# Side-chain changes in a nanobody against an SNase-like nuclease

The target was an SNase-like nuclease from Alphaproteobacteria: MPAPVASLFAGGEGAAERDALSARFALCHSGGGRNCVVDGDTFWFADDKYRIADIDTPETHPARCAEEAALGDAATERLRTWLNAGAFSLESAGRDTDRYGRNLRIVTRGGTSVGSVLVDEGLARPWEGRRRPWC

The starting binder was a nanobody (VHH): QVQLAESGGGLVQPGGSLRLSCSASGGRGPVLAMGWYRQAPGKQRELVASISLGPTVFTNYADSVKGRFTISRDNVEKRVYLEMNNLKPEDTAVYYCNAFVGLEHYWGQGTQVTVSS

Numbering runs sequentially along each chain, without an antibody scheme. The target site comprised a helical stretch from Ala66 to Ala74, the preceding loop at Ala63 to Cys65, and a neighboring patch formed by Asp120 to Arg125 and Trp134. It offered alanines and Leu71 for nonpolar packing, among the acidic Glu67, Asp73, Asp120 and Glu121. All structures and outcomes here were computed, and none was tested experimentally.

Each candidate was compared with the baseline, the best design up to that point.

## 1. L103N

Replacing Leu103 in the binder's CDR3 with asparagine gave a far poorer predicted binder. The leucine had rested against target Leu71, Gly122, Arg125 and Trp134, whereas the variant could not be placed reliably. A short polar amide was probably a poor substitute on this largely nonpolar patch.

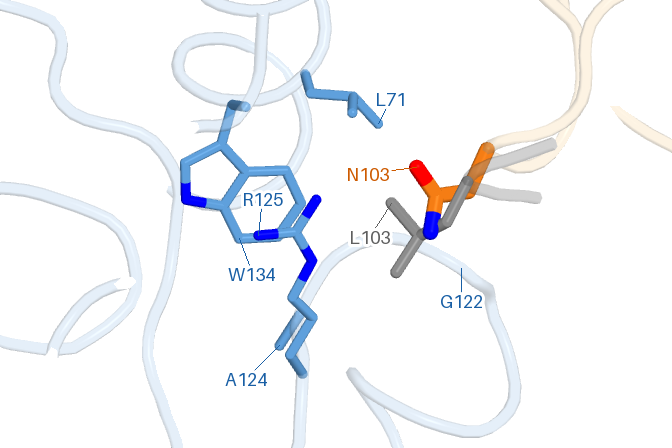
L103N beside target Leu71, Gly122, Arg125 and Trp134, with the old side chain gray, the new one orange and target residues blue. These views use one predicted model apiece and draw its polar contacts as dashes; the text goes by what most predictions agree on, which may be fewer bonds.

## 2. L32Q

The calculation disfavored L32Q in CDR1. Binder Leu32 had touched both Ala70 and Leu71 on the target helix, and glutamine kept only Leu71. Its polar tip likely suited those hydrocarbon side chains less well.

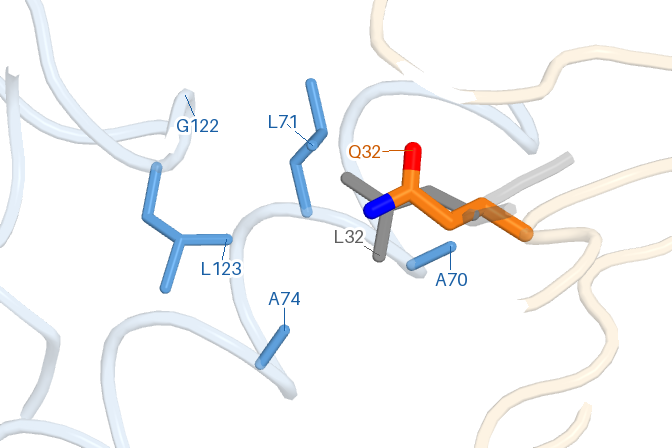
L32Q with target Ala70, Leu71, Ala74 and Leu123.

## 3. F100L

With F100L in CDR3, the nanobody was much less likely to bind, by the model. Binder Phe100 had lain against target Glu67 and Leu71, and leucine yielded no dependable complex. Since both side chains are hydrophobic, the ring's reach or flat face may have been what mattered.

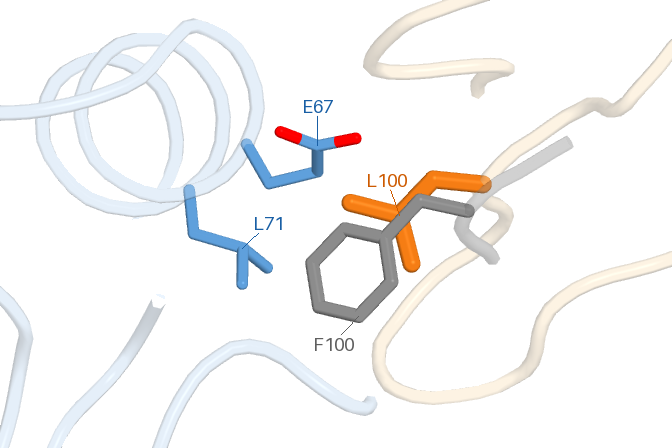
F100L with target Glu67 and Leu71.

## 4. G102T

G102T, also in CDR3, was strongly disfavored by the calculation. Glycine had only grazed target Gly122. Threonine grazed Glu121 as well, and binder Pro55 gained a contact with target Asp73. These contacts did not explain the drop, although a branched side chain could have strained the loop.

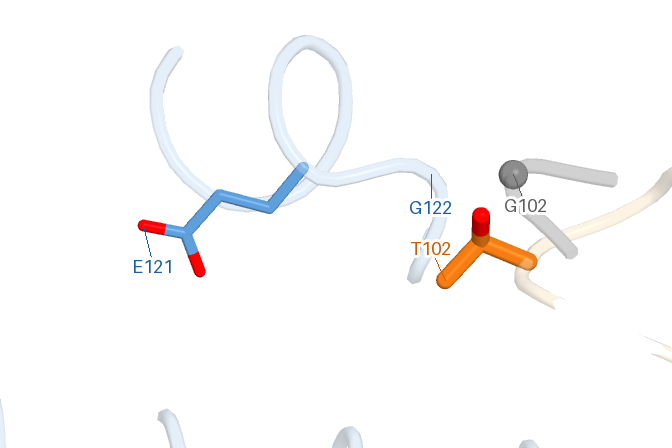
G102T near target Glu121 and Gly122.

## 5. L103R

L103R made predicted binding far less likely. Leucine's packing against target Leu71, Gly122, Arg125 and Trp134 gave way to an uncertain binding arrangement. Arginine would have brought a positive charge onto a nonpolar patch beside target Arg125, a plausible reason for the loss.

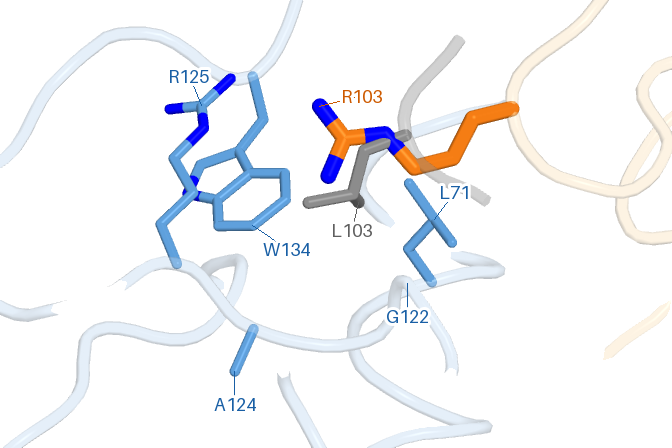
L103R with target Leu71, Gly122, Arg125 and Trp134.

## 6. I51F

I51F in CDR2 left the prediction about level and was not kept. Both side chains merely brushed target Ala66, suggesting that this position contributed little directly. Binder Pro55 again picked up target Asp73, without evident benefit.

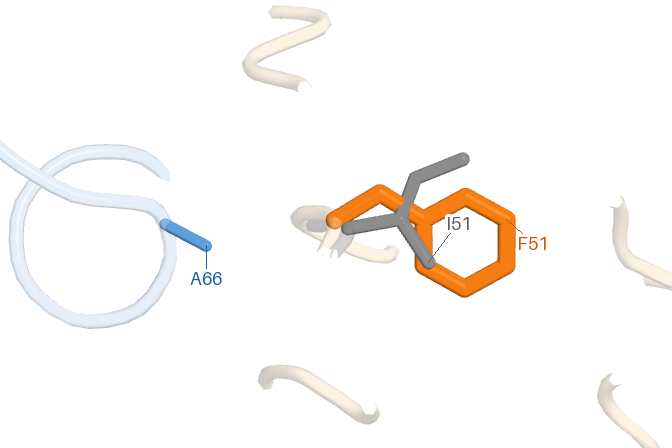
I51F near target Ala66.

## 7. L103F

The L103F candidate was a much poorer predicted binder. Phenylalanine retained target Leu71, Gly122 and Trp134, but traded Arg125 for Ala124. Hydrophobicity alone was apparently insufficient, and the rigid ring may have fitted less well than leucine's branched tip.

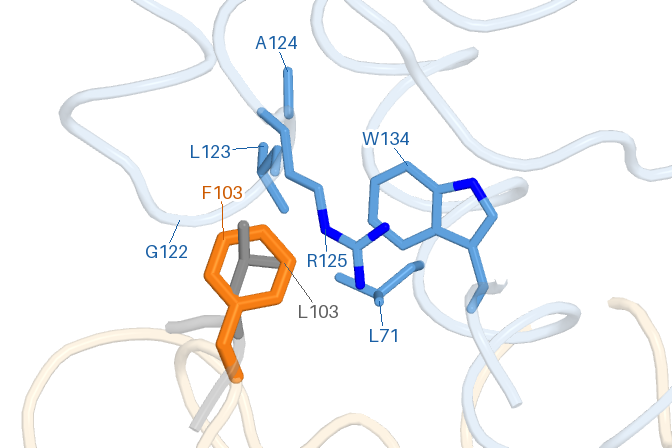
L103F with target Leu71, Gly122, Ala124, Arg125 and Trp134.

## 8. G29F

G29F in CDR1 produced a better predicted binder and became the baseline. Glycine had made no consistent contact, while phenylalanine reached target Asp120 and Glu121. Even acidic residues have methylene groups on which a ring can rest, so the gain plausibly came from extending the interface.

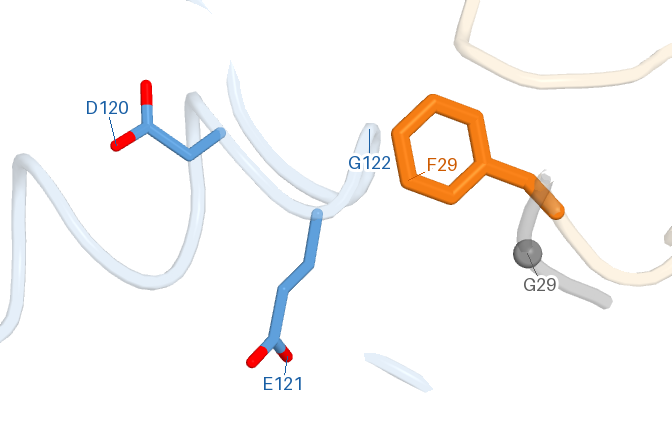
G29F with target Asp120, Glu121 and Gly122.

## 9. A33P

Adding A33P to the G29F baseline made binding far less likely, by the model. Binder Ala33, in CDR1, had sat against target Ala66 and Glu67, and with proline no trustworthy placement emerged. Proline restricts the backbone and removes its amide hydrogen, either of which could have disturbed this close approach.

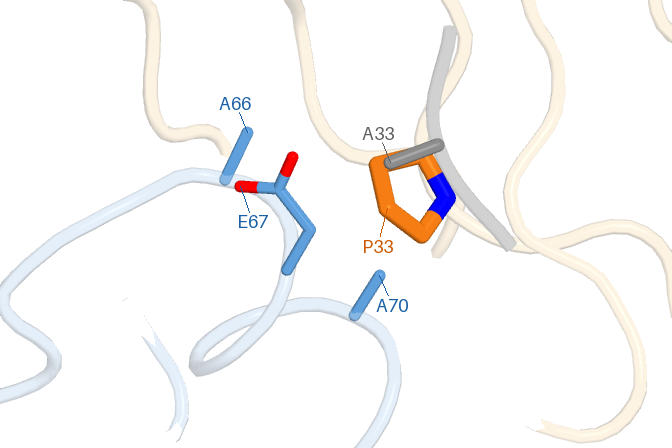
A33P with target Ala66, Glu67 and Ala70.

## 10. L32Y

L32Y was a poorer predicted binder than the baseline. Binder Leu32 now contacted only target Leu71, while tyrosine also reached Ala70, Ala74 and Leu123. The wider footprint did not help, perhaps because it put extra bulk and a hydroxyl among nonpolar residues.

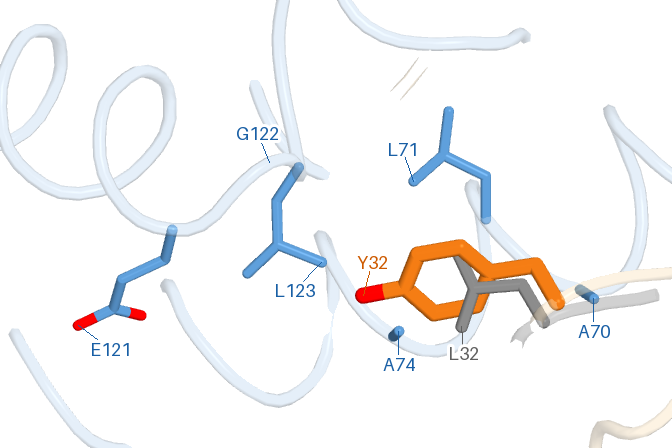
L32Y with target Ala70, Leu71, Ala74 and Leu123.

## 11. L103M

The model rated L103M less likely to bind. Methionine met the same target residues as leucine did in this baseline: Leu71, Gly122, Ala124, Arg125 and Trp134. Elsewhere, binder Phe29 lost target Asp120. The local contacts offered no explanation, though ordering a more flexible side chain may have carried a cost.

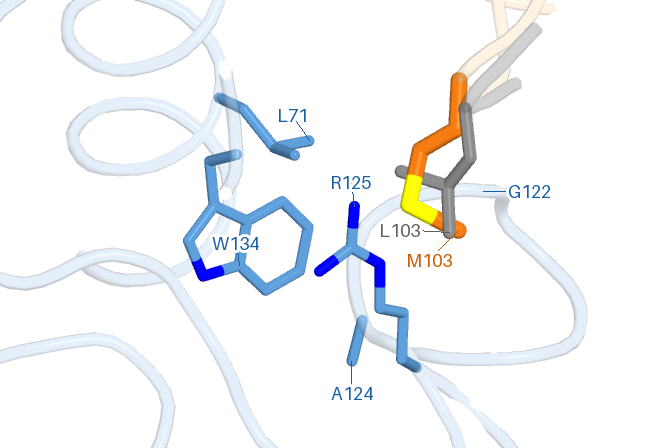
L103M with target Leu71, Gly122, Ala124, Arg125 and Trp134.

## 12. G102A

G102A was favored by the calculation and joined G29F in the baseline. Alanine lightly touched target Glu121 and Gly122, where glycine had brushed only Gly122. Binder Pro55 gained target Asp73, and binder Phe29 lost Asp120.

Threonine had gained the same contacts and fared badly, so these alone could not account for the improvement. A methyl group may have steadied CDR3 while remaining small enough to fit.

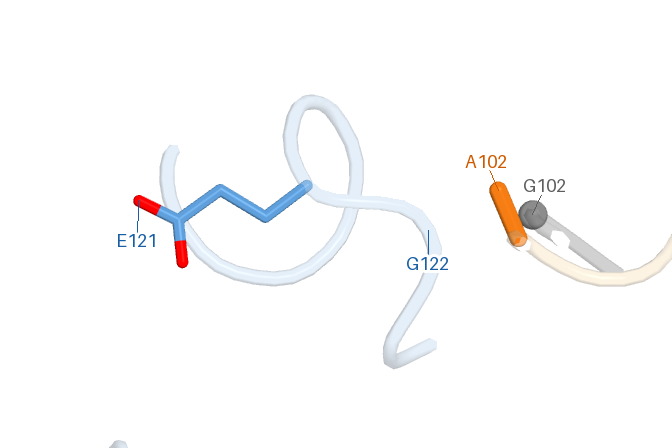
G102A near target Glu121 and Gly122.

## 13. F29W

Predicted binding was essentially unchanged by F29W, so phenylalanine stayed. Either ring leaned on target Glu121, and the larger indole apparently found nothing more to use.

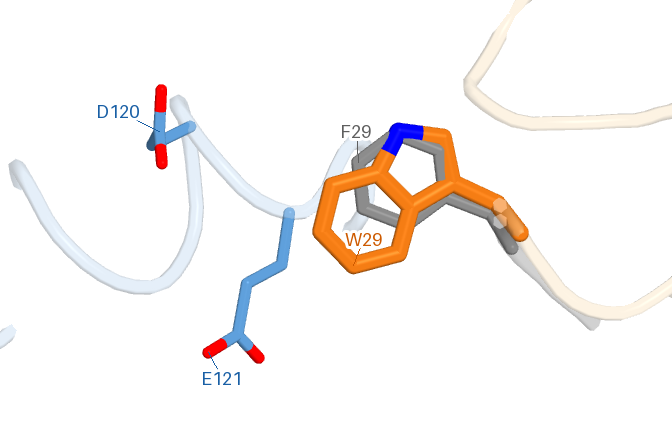
F29W with target Asp120 and Glu121.

## 14. A102L

The calculation strongly disfavored A102L. Leucine skimmed target Asp120 in addition to alanine's Glu121 and Gly122, without settling against any of them, and binder Phe29 lost its contact with Glu121. Together with the threonine result, this suggested little room at binder position 102.

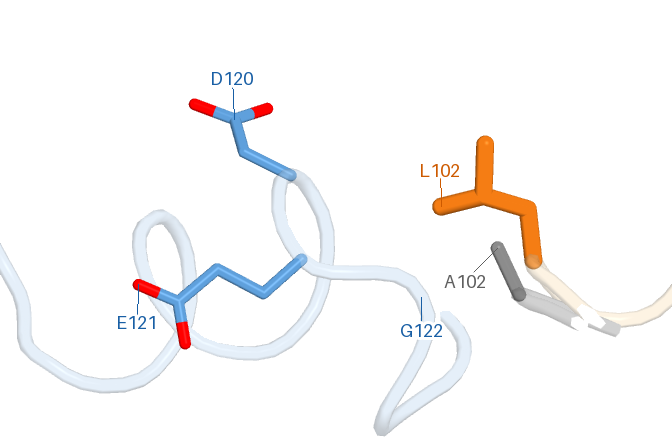
A102L near target Asp120, Glu121 and Gly122.

## 15. L32A

L32A gave a far poorer predicted binder. Binder Leu32 had packed against target Leu71, and the alanine variant had no reliable docking arrangement. A methyl group was probably too short to preserve that contact.

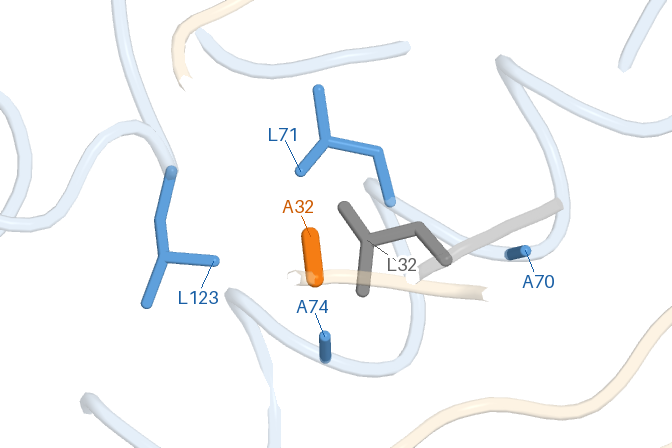
L32A with target Ala70, Leu71, Ala74 and Leu123.

## The final design and what this target wants

The best design carried G29F/G102A. It was a far better predicted binder than the start, with a confidently modelled interface.

Its sequence was: QVQLAESGGGLVQPGGSLRLSCSASGGRFPVLAMGWYRQAPGKQRELVASISLGPTVFTNYADSVKGRFTISRDNVEKRVYLEMNNLKPEDTAVYYCNAFVALEHYWGQGTQVTVSS

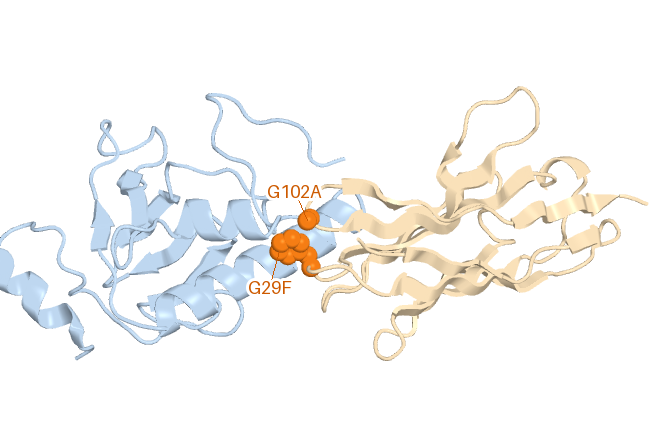
The final complex, with the target pale blue, the binder pale orange and the changed side chains, Phe29 and Ala102, as orange spheres.

The predictions favored well-fitted nonpolar side chains around target Leu71 and Glu67. In the final model, binder Leu32 and Leu103 met Leu71, Phe100 met Glu67, and Ala33 lay against Ala66 and Glu67. Every replacement tried at these binder positions was disfavored, including hydrophobic ones.

The calculation also preferred an aromatic ring at binder position 29, beside target Glu121, with phenylalanine and tryptophan about equal. At binder position 102, it favored alanine over glycine, threonine and leucine.

Elsewhere, binder Phe58 covered target Ala63 to Ala66 and Ala69, Ser52 met Ala66 and Ala70, and His105 met Glu67. Target Asp73 packed against binder Pro55 and hydrogen-bonded with Thr56. These binder positions were never varied, so their preferences remained untested.

By the model, the things to avoid in the binder were polar or aromatic replacements for Leu32 and Leu103, methionine at 103, smaller side chains at 32 or 100, proline at 33, and bulk at 102. Touching more target residues did not by itself make a better predicted binder.